# Designing a helical minibinder against a DUF2147 protein

A site built mostly from β-strands poses a mixed chemical problem. On this DUF2147 domain-containing protein, hydrophobic side chains lie among lysines and exposed backbone groups, so a binder must cover greasy surface without leaving polar atoms stranded.

Target sequence: MRSIIIAAALALSAFTAQAAEPIEGNWKTASGATAQIAPCGGAYCVTLKSGKHNGKQIGKMSGSGESYKGEITDPETDKTYAGSGSVSGNSLKMRGCVMAVLCKTQTWSRL

Starting binder, 65 residues: SEMEEEFFNLLVEYAGSEERGREMMKEAMELLRWSAGDGEEDEEEKYRSMSEMMSNVRAELRKRQ

Predicted structure:
Amino acid sequence: MRSIIIAAALALSAFTAQAAEPIEGNWKTASGATAQIAPCGGAYCVTLKSGKHNGKQIGKMSGSGESYKGEITDPETDKTYAGSGSVSGNSLKMRGCVMAVLCKTQTWSRL
Amino acid sequence: SEMEEEFFNLLVEYAGSEERGREMMKEAMELLRWSAGDGEEDEEEKYRSMSEMMSNVRAELRKRQ
């Protein structure tokens, strides 16, 4: 009497749910367009979801909690600035700098 | 304007040459437009925004001592 034991290998895919960081979500930009901020390759990509530049990625940010650094692009000029983001509840201060010393900030609202 | 000329002179001082100061002035004006978004700028808002940027440049110059 021979028993054939078929061992089925169960591939347990461990999905680790990462808690959403405060920067994630949809934001109303200074131009009035919607920007989506979502995980992308270990960072957070900023992608326009409305307006003239719908579908354009305008930033990539790294960080956690309420503080982020990376790049932010003006879609009208294609000028890329050294970017930093500071989240305070439903407000995101998006700072852009060029040549280190020239800096200004937009304030985005959570949608 | 007088403020724009003052800003240019400040940038020339910071950059160390008129050519580099002109490049910085171009970048500053583009950044100011970015920061305003789609809002209409009145002259007072533009003035205040430029003054804030000038203050930051002056602060950085003071750190060079």
């Amino acid at each position: 009497m021979r028993s054939i034991i078929i061992a089925a290998a169960l591939a347990l895919s461990a999905f680790t749910a990462q808690a959403a960081e405060p920067i994630e979500g949809n934001w109303k930009t200074a131009s009035g367009a919607t920007a989506q901020i979502a995980p992308c390759g270990g960072a957070y990509c900023v992608t326009l979801k409305s307006g003239k530049h719908n579908g354009k990625q305008i930033g990539k940010m790294s960080g956690s909690g309420e503080s982020y650094k990376g790049e932010i692009t003006d879609p009208e000029t294609d000028k890329t600035y050294a970017g930093s983001g500071s989240v305070s509840g439903n407000s995101l201060k998006m700072r852009g700098c060029v040549m280190a010393v020239l800096c200004k900030t937009q304030t985005w609202s959570r949608l | 304007s007088e403020m724009e000329e003052e800003f240019f002179n400040l940038l020339v001082e910071y950059a160390g040459s008129e050519e580099r100061g002109r490049e910085m002035m171009k970048e500053a004006m583009e950044l100011l437009r970015w920061s305003a978004g789609d809002g209409e700028e009145d002259e007072e808002e533009k003035y205040r925004s430029m003054s804030e940027m000038m203050s930051n440049v002056r602060a950085e110059l003071r750190k060079r001592q």

Every structure and outcome here comes from computational prediction, and none has been checked by experiment.

The binder has three helices. Helix 2 and the loop after it lie against the target's strands, while all three helices approach the stretch from target V98 to K104. Each mutant is built on and compared with the best design so far, called the working design. Changes always refer to the binder, and target residues are marked as such.

## Helix 2 and its neighbors

The first mutant is E27R/L31F/M53W. In helix 2, E27 forms a salt bridge with target K79, and L31 rests against target Y81 and L102 to K104. In helix 3, M53 touches target L102 and K104. Placed in the working design, these changes appear strongly unfavorable to predicted binding. R27 loses the salt bridge, F31 reaches target G96 and V98, and W53 hydrogen-bonds to the backbone of target C103. Binder W34 loses target M94 and G96, so the larger rings may be displacing their neighbors.

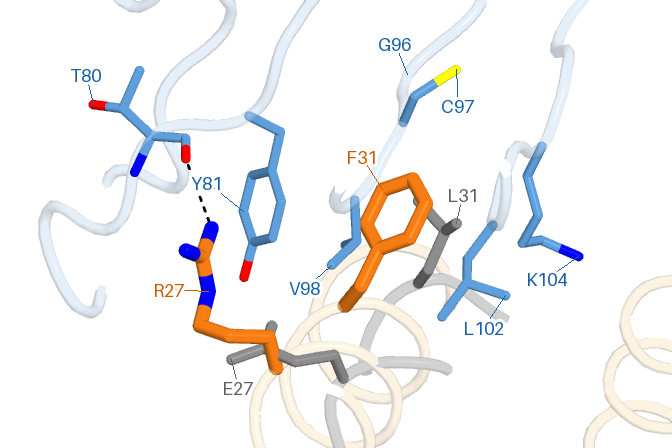
L31F and E27R near target Y81, V98 and K104, with old side chains gray, new ones orange and target residues blue. In every panel, a dashed line is a polar contact in that particular model; the text goes by what most predictions agree on, which may be fewer bonds.

E27W/W34H/N56Y alters the same glutamate, the loop tryptophan that spreads across target I72, D74, Y81, M94, G96 and Q106, and a helix 3 asparagine that grazes target V101. This variant is predicted to bind far less strongly. It cannot be placed reliably on the target, so its contacts are unknown. A smaller, more polar ring at 34 may be part of the cost.

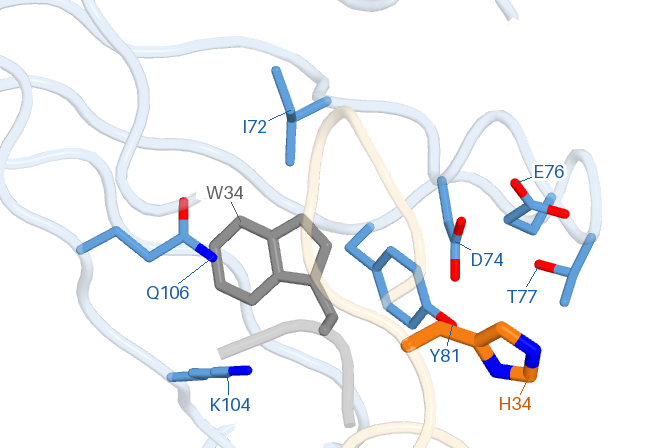
W34H beside target I72, D74, Y81 and Q106.

S49E/V57M lies in helix 3, where S49 hydrogen-bonds to target K104 and V57 touches target V101. The predicted change in binding is essentially none. E49 makes a salt bridge with the same lysine and M57 meets the same valine, so each probably just takes over an existing job.

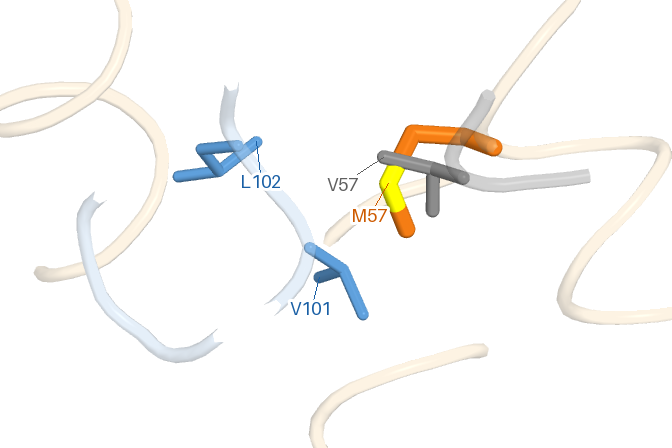
V57M beside target V101 and L102.

L31D/V57I replaces the leucine against target Y81 and the valine against target V101. The pair seems strongly unfavorable to binding in the model. I57 keeps its partner, while D31 forms a salt bridge with target K79 and a hydrogen bond with target Y81 but lets go of target L102 to K104. The new polar bonds probably cannot repay the lost hydrophobic cover.

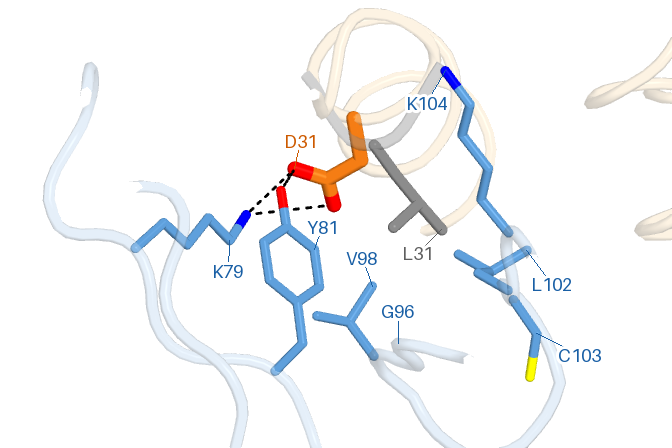
L31D among target K79, Y81, L102 and K104.

## Around target M99 to L102

Y14W/E27T/V57P changes two residues that touch target V101, Y14 in helix 1 and V57, along with the glutamate paired with target K79. This mutant is expected to bind less strongly. W14 adds target M99, T27 hydrogen-bonds to target K79, and P57 stays on target V101, but binder A28 and E60 lose their contacts. Proline may distort helix 3, though its effect is not isolated.

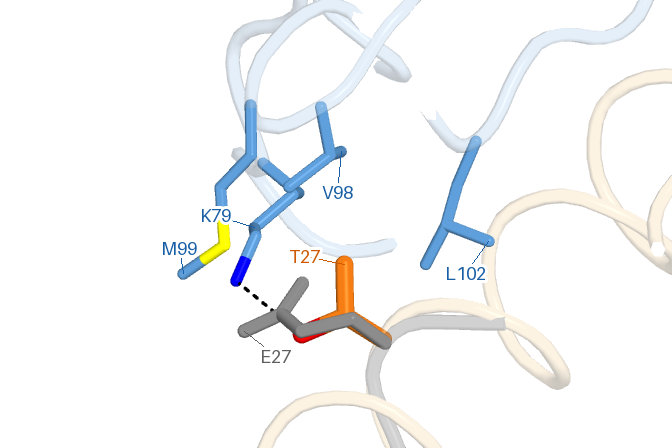
E27T near target K79, V98 and M99.

In Y14D/A28L/N56E, the original tyrosine touches target V101, the alanine touches target L102, and the asparagine sits at the rim. The computed effect on binding is a large decrease. D14 has no lasting partner, E56 stays peripheral, and L28 contacts target M99 and L102 while binder M24 and L31 lose that leucine. The extra bulk at 28 may crowd them out.

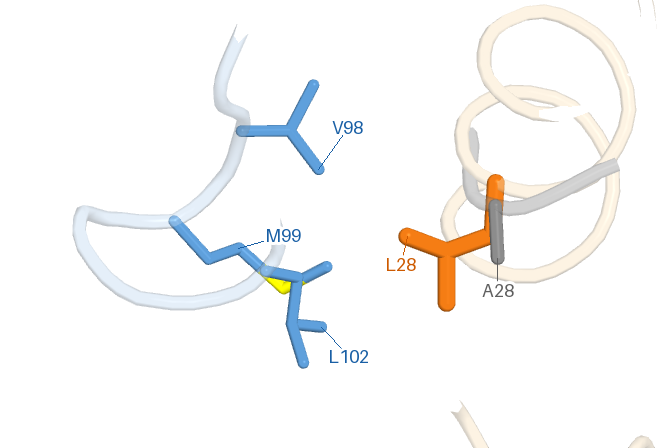
A28L against target V98, M99 and L102.

A28Q/L31A/N56D changes both A28 and L31, which share target L102, plus the peripheral N56. Together they appear highly unfavorable to predicted binding. No dependable complex emerges, leaving no contacts to interpret. Trimming L31 while putting a longer polar residue beside it plausibly spoils the hydrophobic face of helix 2.

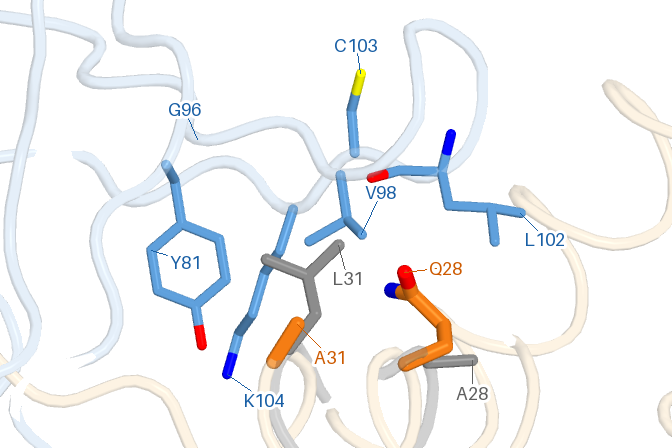
L31A and A28Q near target Y81, V98 and L102.

## The binder loop and flanking helices

W34F/D38G acts on the loop, where W34 spans the surface from target Y81 to Q106 and D38 touches target S31. This variant probably binds more strongly, according to the prediction. F34 sits against target I72, T73, D74 and Y81, and its backbone hydrogen-bonds to target K104 and Q106. G38 makes only glancing contacts. Binder L32 and A36 gain backbone hydrogen bonds, and E30 gains a salt bridge with target K79. A smaller ring and a flexible glycine may together let the loop settle along the strands. Both changes enter the working design.

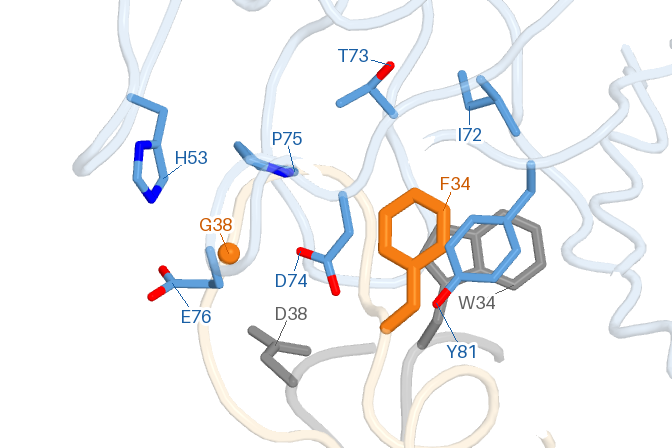
W34F and D38G near target I72, D74, P75 and Y81.

E45K/E52R/N56E rearranges charge along helix 3. E52 hydrogen-bonds to target T105, whereas E45 and N56 only brush the target. Predicted binding shows no real change. E56 gains a salt bridge with target R95, K45 remains marginal, and R52 disengages, as does binder R48. The gains and losses may cancel.

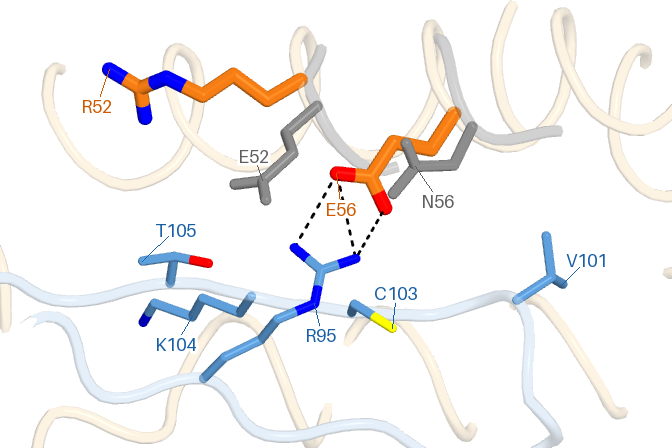
N56E and E52R near target R95 and T105.

F7L/G39E changes a helix 1 phenylalanine that skims target L102 and a loop glycine that skims target E76. The pair seems inconsequential for modelled binding. L7 loses touch, but binder L11 meets target L102 instead, and E39 only grazes target S31. Neither original residue was likely contributing much.

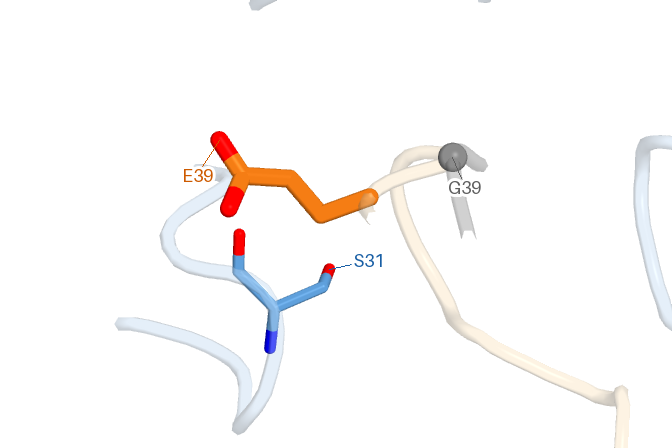
G39E beside target S31.

In R20M/M53I, the helix 2 arginine has no regular partner and the methionine lies against target L102 and C103. The mutant is expected to bind about as strongly. M20 brushes target M99, and I53 keeps only target L102, which may be enough for a hydrophobic residue here.

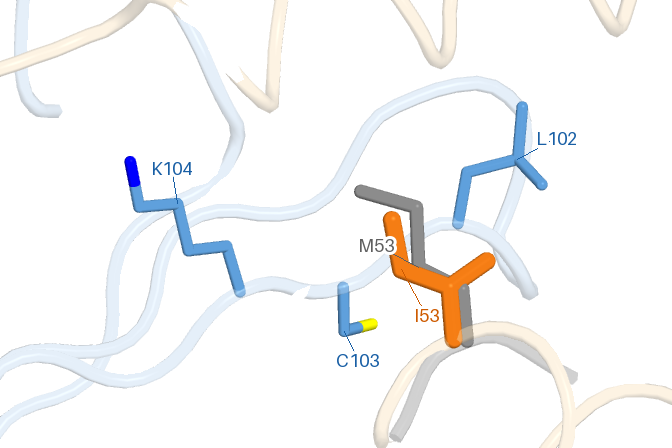
M53I near target L102, C103 and K104.

E27L/S49Q replaces the glutamate that pairs with target K79 and touches target V98 and M99, and the serine now resting against target K104. The computed change in binding is negligible. L27 retains the nonpolar contacts, and Q49 adds a hydrogen bond to the backbone of target T105 as binder R48 and E52 lose theirs to that residue. The salt bridge at 27 looks dispensable here, perhaps because binder E30 also serves target K79.

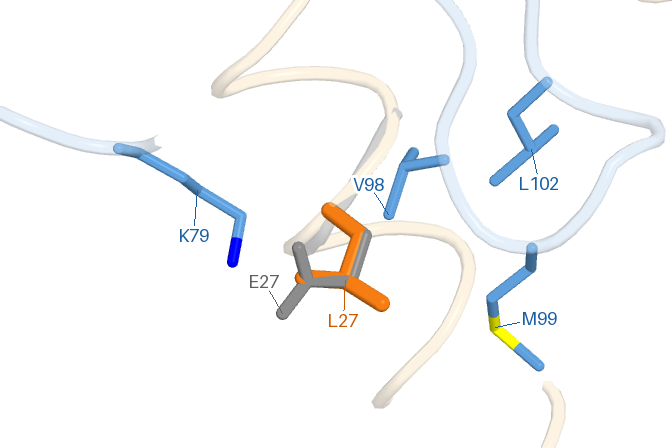
E27L near target K79, V98 and M99.

## Along the target's strands

L32D/F34K/G39N changes two residues whose backbones bond to target K104, including the ring against target I72 and Y81, plus the marginal G39. These changes seem strongly unfavorable to predicted binding. The binder shifts, D32 and K34 keep only faint contacts, and N39 has none. Binder E30 and A36 also lose target K79 and T29, respectively. Charged side chains probably cannot seat this segment as the hydrophobic ones do.

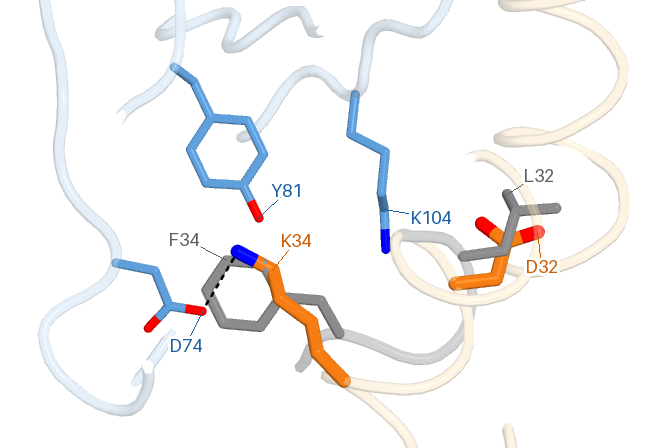
F34K and L32D near target D74, Y81 and K104, with the old binder overlaid on the new pose.

Next is A36L/R48M. Loop residue A36 touches target T29 and W108 and makes backbone bonds to target T29 and S31, while R48 in helix 3 bonds to the backbone of target T105. The variant is predicted to bind about as strongly. L36 reaches target I72, M94, R95, G96, K104 and Q106, but M48 has no partner. Better packing may be offset by the lost hydrogen bond.

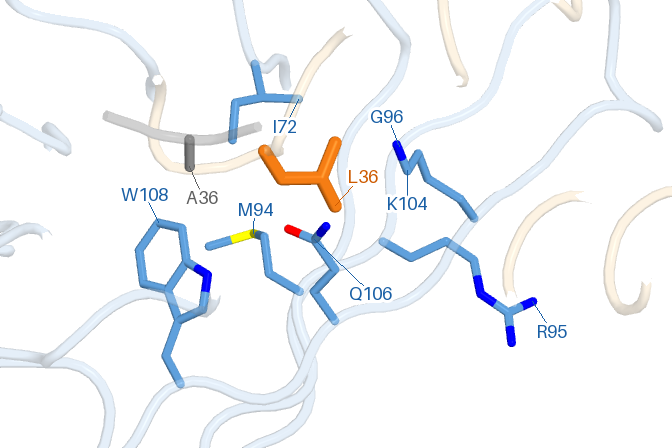
A36L among target I72, M94, K104 and Q106.

L11E/Y14K/A36Y changes that alanine again, along with L11, which grazes target L102, and Y14, which touches target V101. The modelled effect on binding is essentially none. Y36 lies against target I72, M94 and W108 and hydrogen-bonds to the backbone of target G96 and K104. E11 stays marginal and K14 disengages. Either helix 1 matters little or the new tyrosine compensates.

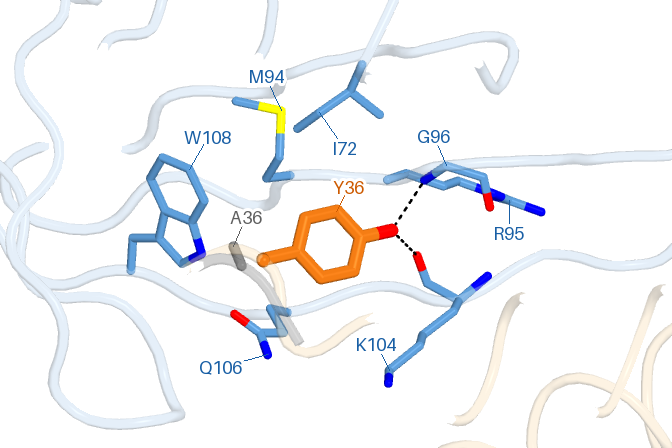
A36Y among target I72, M94, G96 and W108.

L31E/E60M replaces the leucine against target Y81, C103 and K104, and a helix 3 glutamate that skims target V101. The pair appears very unfavorable to computed binding. M60 meets target V101, and E31 forms salt bridges with target K79 and K104 and a hydrogen bond with target Y81. Yet binder F34 loses target T73 and A36 loses target T29. As with aspartate, burying a charge here probably costs more than its bonds return.

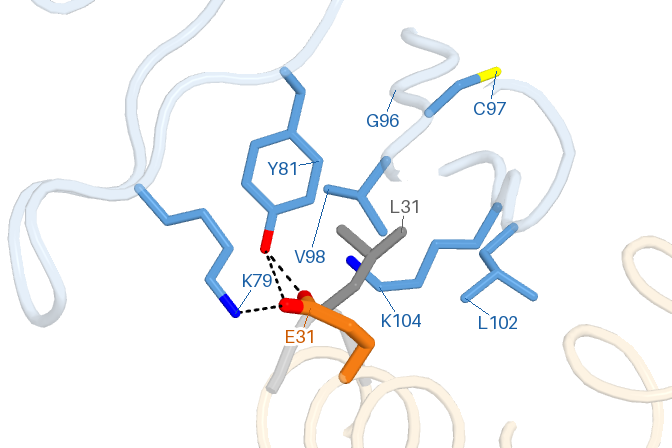
L31E between target K79, Y81 and K104.

E52I/V57F alters the helix 3 residues that hydrogen-bond to target T105 and touch target V101. This mutant is expected to bind far less strongly. I52 has no partner, F57 reaches target V101 and L102, and binder R48, S49 and M53 all lose contacts. Since earlier mutants tolerate arginine at 52 and methionine at 57, the rigid ring or the branched isoleucine may be unseating the helix.

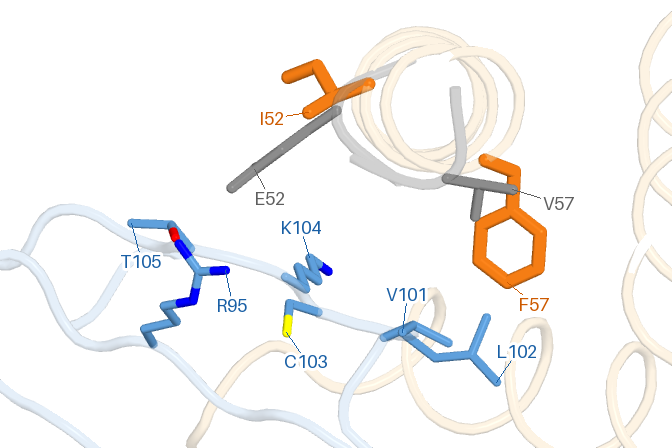
V57F and E52I near target V101, L102 and T105.

E18P/A36L/D42S combines a change to the alanine near target T29 and W108 with two at positions away from the target, in helix 2 and the loop. The predicted change in binding is an increase. L36 again covers target I72 and M94, with a backbone bond to target Q106. Binder L31 gains a backbone bond to target K104, and F34 reaches target P75. Unlike in A36L/R48M, R48 is retained, which may let the leucine's packing pay off. P18 and S42 make no contacts but could influence the binder's shape, so the credit cannot be assigned. All three changes join the working design.

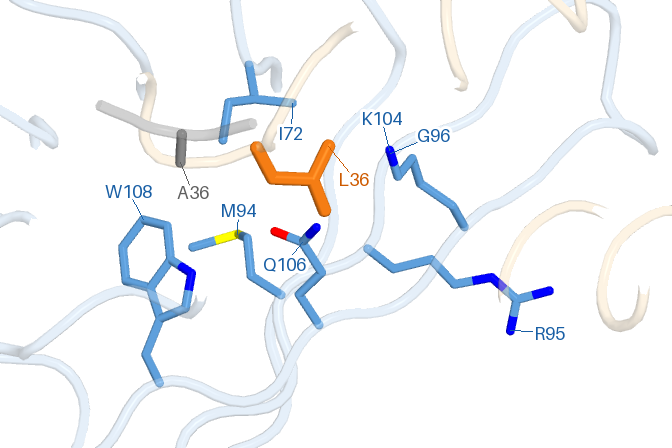
A36L against target I72, M94, R95 and Q106.

E30K/G39E changes the helix 2 glutamate paired with target K79 and the glycine that grazes target S31. It seems unfavorable to predicted binding. E39 gains a backbone hydrogen bond with target S31, but K30 loses the salt bridge and binder L31 loses its backbone bond to target K104. G39E was tolerated in an earlier mutant, so a lysine facing a lysine is the likelier cause.

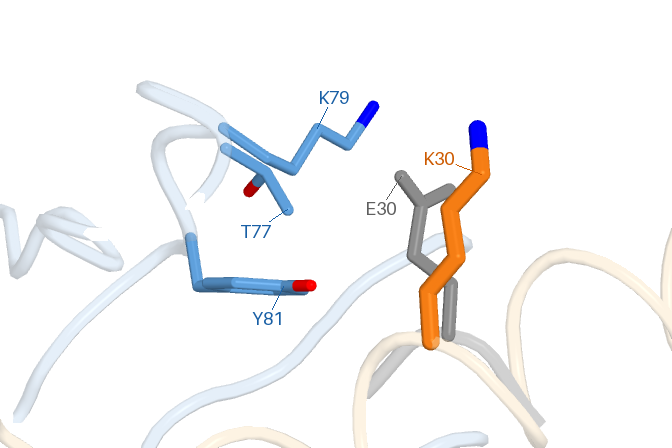
E30K near target T77, K79 and Y81.

## The interface as a whole

The best design carries E18P/W34F/A36L/D38G/D42S. It is predicted to bind better than the start, with a confidently modelled interface.

Final sequence: SEMEEEFFNLLVEYAGSPERGREMMKEAMELLRFSLGGGEESEEEKYRSMSEMMSNVRAELRKRQ

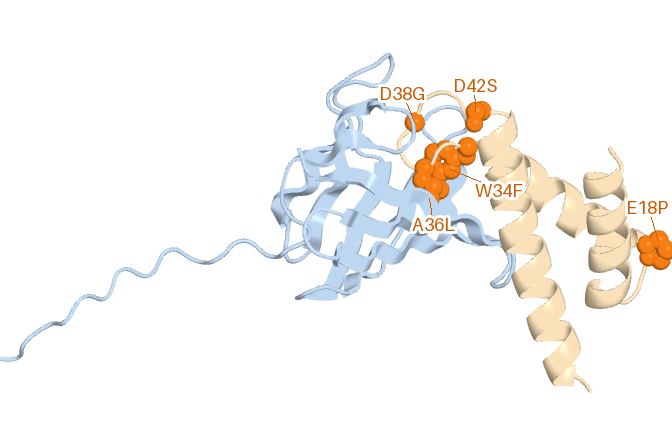
The final complex, with the target pale blue, the binder pale orange and side chains that differ from the start as orange spheres.

The predictions favor a hydrophobic center on the target's strands: L31 against target Y81, F34 against target I72 and Y81, and L36 over target M94. Backbone hydrogen bonds from this segment to target K104 and Q106 accompany the packing, and glycine at 38 may help the loop fit. Every mutant that replaces L31 fares far worse, even with new salt bridges, although each also carries other changes.

Around that center, the predictions favor an acid at 30 facing target K79, a small residue at 28, and moderately sized hydrophobic residues at 53 and 57 for target L102 and V101. R48 and E52 supply hydrogen bonds to target T105 but can be replaced in some combinations, as can residues 27 and 49. The changes to avoid, on this computed evidence, are charges at 31, 32 or 34, a positive charge at 30, and added bulk that crowds target L102.